User: A methionine lies midway along a strand of my target, the eukaryotic small nuclear ribonucleoprotein G, and my 78-residue minibinder is modelled against that surface.

The target: MSKAHPPELKKFMDKKLSMKLNGGRHVQGILRGFDPFMNLVIDECVEMATSGQQNNIGMVVIRGSSIIMLEALQRV

The starting binder: MPRGYRSKTLHRFRDPETGDRIRLLALYDRDDPDAAPLLGIQAERDGESRPVGRAEYRKYAAVFNRELPPDMRLRQID

The predicted pose of the binder on its target:
């Protein structure tokens, strides 16, 4: 479960987020939508590999159950 | 396709306006197969695939949602 509450997600709309997912994966992207179950629509999603390599994933839906940590990369 | 993910095509159709093949993909974590997959939409033309942008997501998510159960539908965006 992510650490953000739905009201805080409204503040993050159209902001770039950093998200830690299950399996040690780290992605970044722009929040375009969310629901009460913490399912997120992320635009320009990039996977941040531990090697420093960045993998473009594009527009994805991330299920809330996959999110360990979420933080804004921009001031909100 | 990003390294560290295994992809599976869940649904697909051809956009009659562009001729592109549109696919809904599940991106499973190779290291934790029990983790819920990421869901992405890609457009393919002439053997080249690309992730779709915001406007394409709005259009294509609505199409896929006609075939998905209500509890599995893709969240729509402005």
């Amino acid at each position: 479960m992510s650490k953000a509450h739905p009201p805080e997600l409204k503040k993050f709309m159209d902001k770039k987020l950093s998200m830690k997912l299950n399996g040690g994966r780290h992605v970044q992207g722009i929040l375009r939508g969310f629901d009460p179950f913490m399912n997120l629509v992320i635009d320009e999603c990039v996977e941040m590999a531990t090697s420093g390599q960045q993998n473009n994933i594009g527009m994805v839906v991330i299920r809330g159950s996959s999110i360990i940590m979420l933080e804004a990369l921009q001031r909100v | 396709m990003p390294r560290g993910y295994r992809s599976k095509t869940l649904h697909r159709f051809r956009d009659p306006e562009t001729g592109d093949r549109i696919r809904l993909l599940a991106l499973y974590d190779r290291d934790d197969p029990d983790a819920a997959p990421l869901l992405g939409i890609q457009a393919e033309r002439d053997g080249e695939s690309r992730p779709v942008g915001r406007a394409e997501y709005r259009k294509y998510a609505a199409v896929f949602n006609r075939e998905l159960p209500p509890d599995m539908r893709l969240r729509q965006i402005d």

How are replacements in the binder judged?

Reply: Each candidate is compared with the incumbent, the best design so far. All structures and outcomes are computed predictions, and none is confirmed by experiment.

User: What do L39Y, R54P and Y57L do together?

Reply: They are strongly disfavored by the calculation. In the incumbent, L39 pairs its backbone with target V61, R54 forms a salt bridge with target D14, and Y57 rests on target V41, M59 and V61. The candidate has no reliable placement. Proline may strain the binder's helix, but its effect is not isolated.

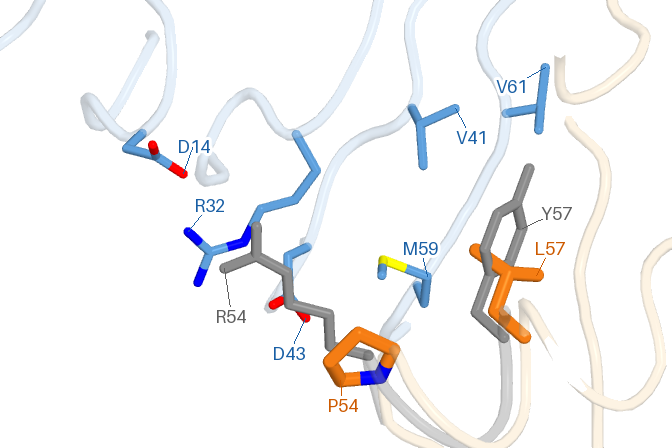
Y57L and R54P overlaid on the incumbent's pose near target D14, R32 and M59, with old side chains gray, new ones orange and target residues blue. Dashes in these pictures mark polar contacts in a single prediction; the discussion ignores those that don't recur across predictions.

User: And D32K with I77Y?

Reply: That candidate ranks lower. In the binder's loops, D32 grazes target G23, while I77 lies against target R32 and V41. Tyrosine may fit there less well, though its contacts are uncertain.

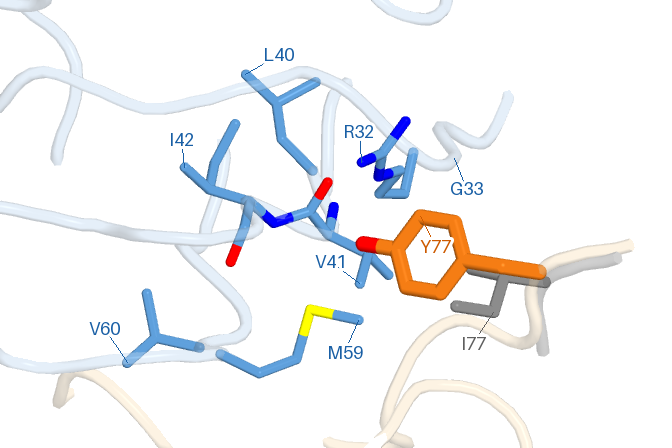
I77Y overlaid on the incumbent's pose near target R32 and V41.

User: What about R54L and Y57L?

Reply: Predicted affinity decreases sharply, and no dependable pose emerges. Leucine suits a helix but supplies neither the charge facing target D14 nor the ring covering target M59. Either loss could matter.

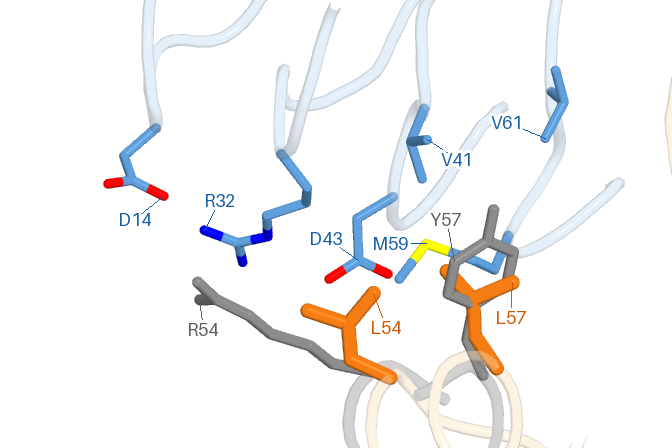
R54L and Y57L overlaid on the incumbent's pose near target D14 and M59.

User: D31H plus L74D?

Reply: The pair is predicted to be very harmful. Binder D31 has no consistent partner, and loop residue L74 only brushes target V61. A charge beside that valine may be costly, but the new arrangement is unresolved.

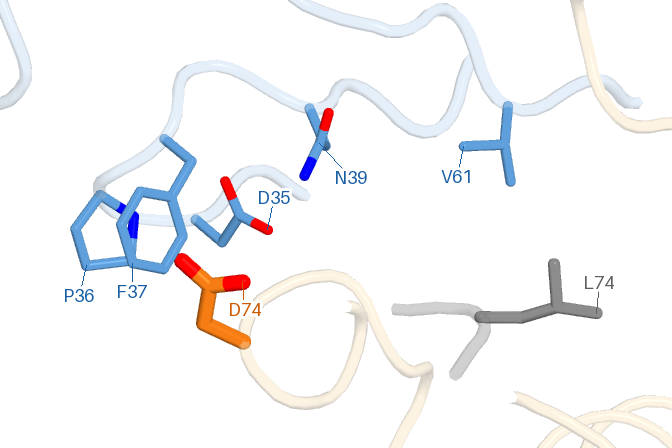
L74D overlaid on the incumbent's pose near target D35 and V61.

User: How does Y57L fare with I77R?

Reply: It ranks far lower, without a trustworthy pose. Both original side chains touch target V41. Leucine covers less surface than tyrosine, and arginine might repel target R32.

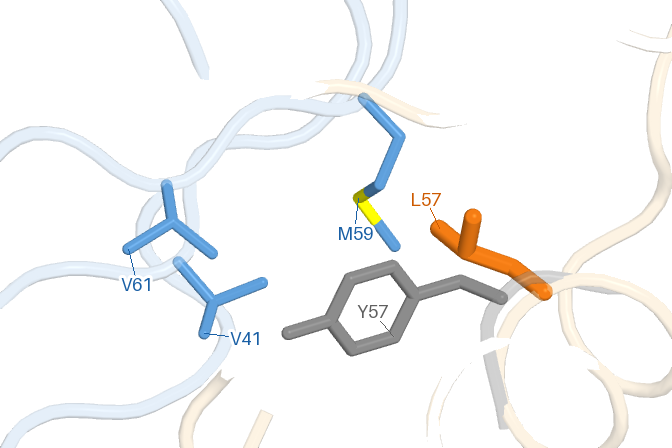
Y57L overlaid on the incumbent's pose near target V41, M59 and V61.

User: And I77R with L39I?

Reply: This is predicted to impair binding severely. Isoleucine could in principle keep the backbone bond to target V61, so suspicion falls again on arginine, though the pose is too uncertain to tell.

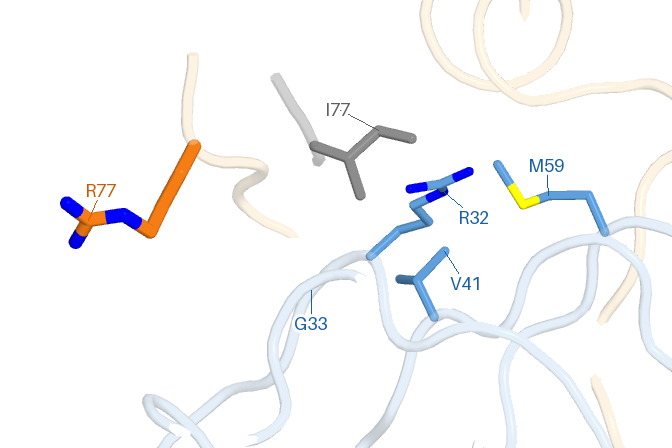
I77R overlaid on the incumbent's pose near target R32 and V41.

User: What of D29N, M72E and I77W?

Reply: The calculation disfavors them. Originally, D29 meets target R25, M72 skims target R63, and I77 contacts target R32 and V41. Altered charge or added bulk could be responsible, but the new contacts are unclear.

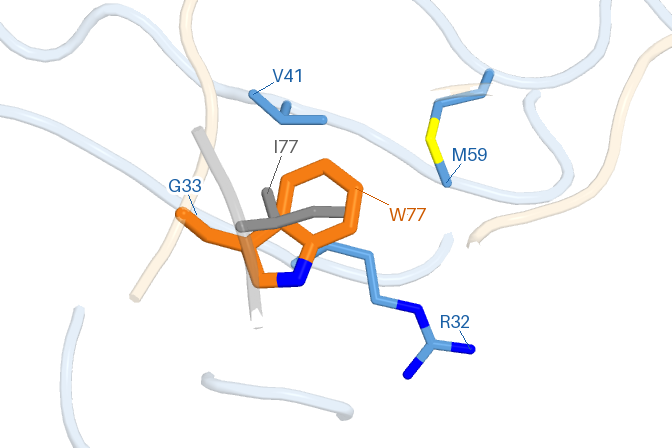
I77W beside target R32 and V41.

User: G53M with Y57F?

Reply: Predicted affinity decreases greatly, leaving no credible pose. A loop glycine near target M59 gains a long side chain, while binder position 57 loses its hydroxyl. Crowding is plausible, but the effects cannot be separated.

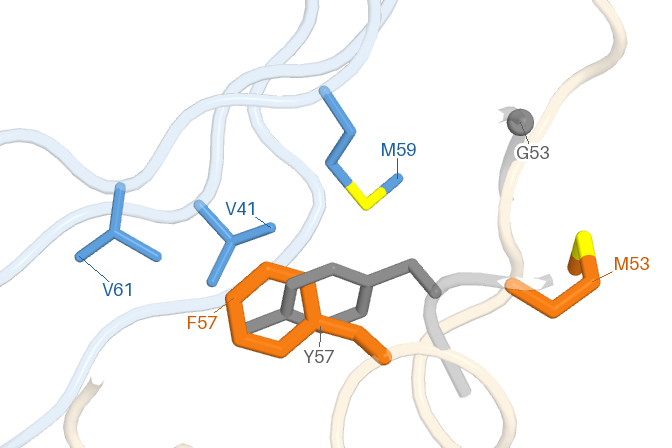
Y57F and G53M beside target V41, M59 and V61.

User: What does L39Y do alone?

Reply: It is predicted to be harmful. This strand residue bonds to target V61 through its backbone, so a bulky ring may disturb the pairing indirectly. No reliable pose confirms that.

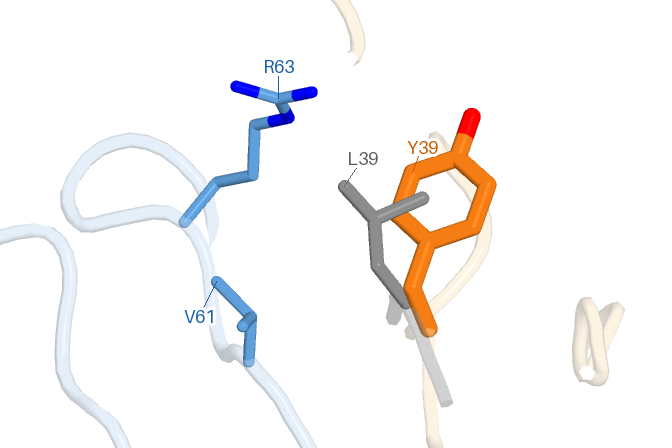
L39Y beside target V61 and R63.

User: And R3E, L39F and Y57I?

Reply: They rank lower, with uncertain placement. The charge reverses near target E47, a ring again occupies binder position 39, and the ring over target M59 disappears. Any could contribute.

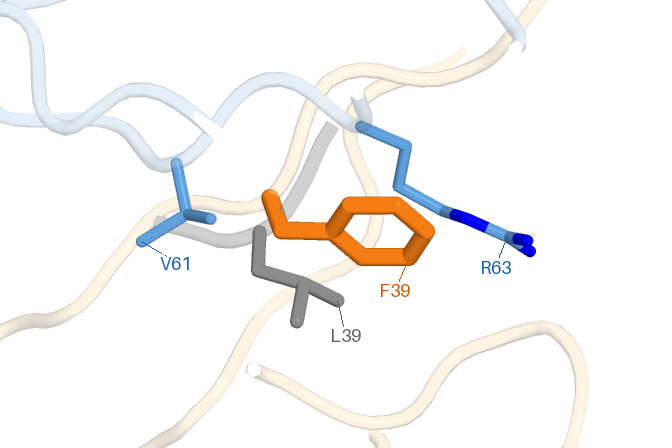
L39F beside target V61 and R63.

User: How about R3P, L38I and G53S?

Reply: This candidate is strongly favored by the calculation and becomes the incumbent. On the binder's pairing strand, I38 reaches target V60 as well as I62. P3 stays marginal, and S53 has no steady partner. Binder P2 gains target E47 and N55, and G4 makes a backbone hydrogen bond to target R25, although R54 leaves target M59. Strand-friendly isoleucine and a stiffer loop may both help.

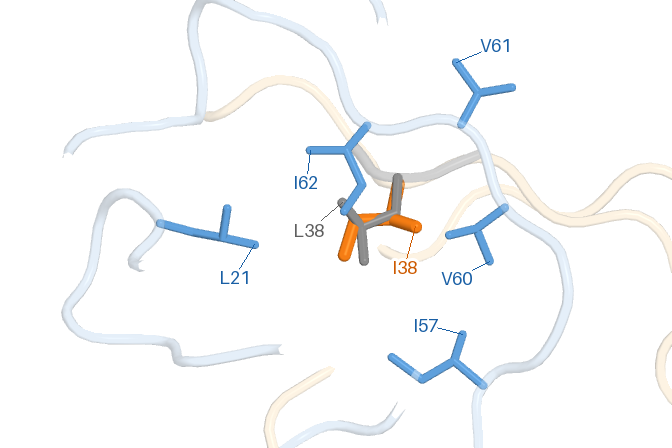
L38I beside target V60 and I62.

User: What does I41W do?

Reply: It ranks far lower. Isoleucine scarcely meets target M59, whereas tryptophan pairs with its backbone and touches target V60 and V61. Despite further gains at target R63, binder P2, Y57 and R75 lose interactions with target E47, V61 and F34, respectively. The large ring may shift the wider interface.

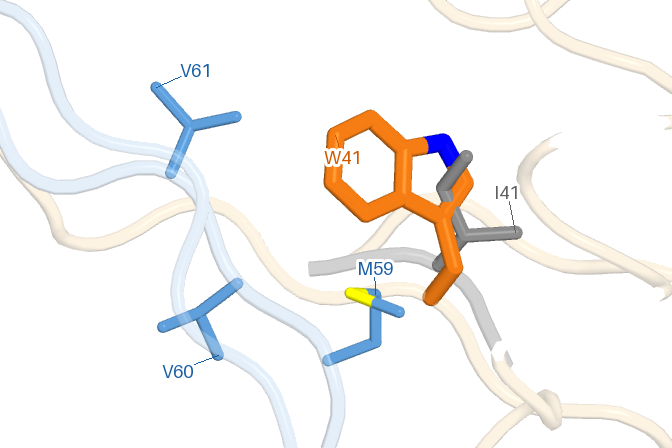
I41W beside target M59, V60 and V61.

User: D71A with R75P?

Reply: Predicted affinity increases, and both are carried forward. Proline gives up arginine's hydrogen bond to the target F34 backbone, but keeps packing against target F34, D35 and V41 and adds N39 and V61. Binder R54 regains target M59. Position 71 still only grazes target R63, so the proline's snug fit is the likelier, though unisolated, cause.

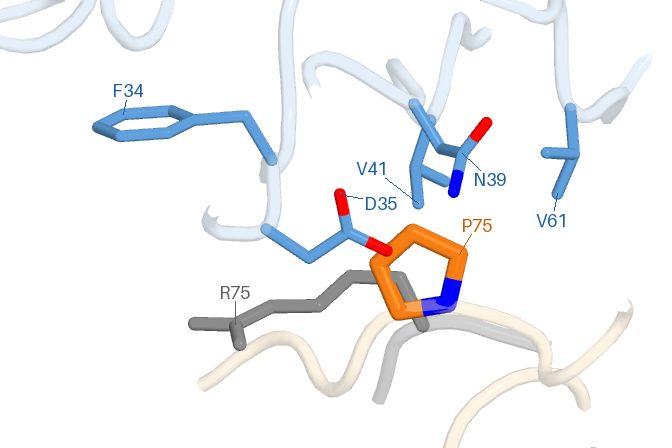
R75P beside target F34, N39 and V61.

User: What about I41W, P75N and D78E?

Reply: They are predicted to impair binding greatly. Asparagine bonds to the target N39 backbone but retains only target V41 from proline's packing. Binder W41 and E78 make glancing contacts. Since I41W is already disfavored alone, the lost packing need not explain everything.

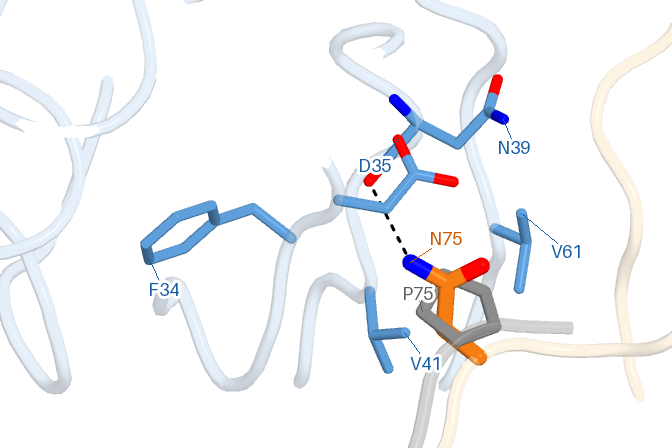
P75N beside target N39 and V41.

User: And Y5L?

Reply: It is predicted to be harmless but no better, so the incumbent stays. Tyrosine, on the first strand, lies against target R25 and E47, which leucine hardly reaches. Binder D29 loses its salt bridge to target R25 while L27 gains a backbone hydrogen bond there, perhaps compensating.

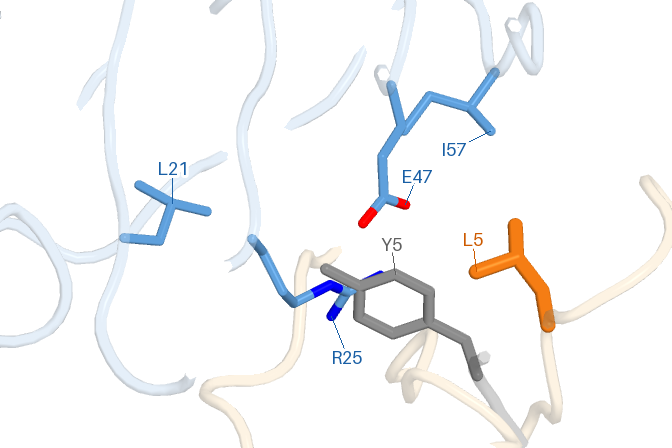
Y5L beside target R25, E47 and I57.

User: What does G40L do?

Reply: It is predicted to improve binding and is kept. Glycine offers little contact, whereas leucine reaches from the pairing strand onto target I57, G58 and V60. Binder I41 also gains a backbone bond with target M59. Filling this space appears to outweigh the contacts lost by binder P51 and R54.

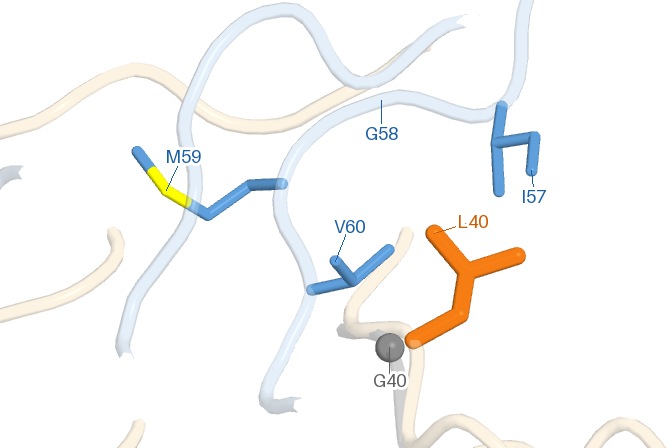
G40L beside target I57, G58 and V60.

User: And P3Q, R54W and P75Y?

Reply: The calculation strongly disfavors them. Q3 gains a backbone hydrogen bond to target R25, but W54 trades the salt bridge with target D14 for packing. Y75 bonds to the target F34 backbone yet loses target N39 and V61, and binder I77 leaves target R32 and V41. The large rings may displace it.

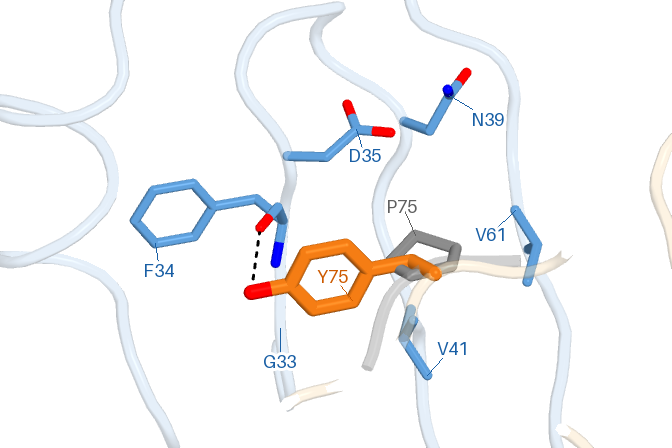
P75Y beside target F34, D35 and V41.

User: Which design ranks highest overall?

Reply: The incumbent carrying R3P, L38I, G40L, G53S, D71A and R75P, which ranks far above the start and has a confidently predicted interface.

Its sequence: MPPGYRSKTLHRFRDPETGDRIRLLALYDRDDPDAAPILLIQAERDGESRPVSRAEYRKYAAVFNRELPPAMRLPQID

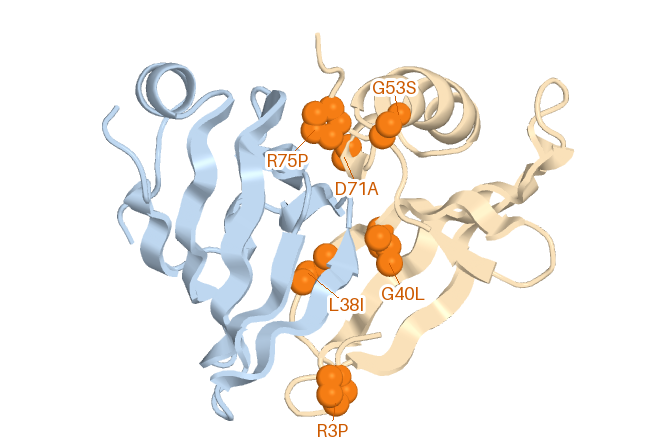
The whole complex, with the target pale blue, the binder pale orange and side chains differing from the start as orange spheres.

User: What does this target want from a binder?

Reply: The predictions favor a strand whose backbone pairs through L39 and I41 with target V61 and M59, while aliphatic I38 and L40 cover target V60. Beside it, they favor Y57, compact P75 and I77 around target V41, with positive R54 facing target D14, although those preferences rest on combined replacements. At the edge, binder G4 and D29 engage target R25, and position 5 tolerates leucine.

They disfavor tyrosine at binder position 39 and tryptophan at 41. Less certainly, they argue against losing R54 or Y57, placing charge at 74 or 77, and putting large rings at 54, 75 or 77. Extra local contact is a poor trade when it unsettles the rest of the modelled interface.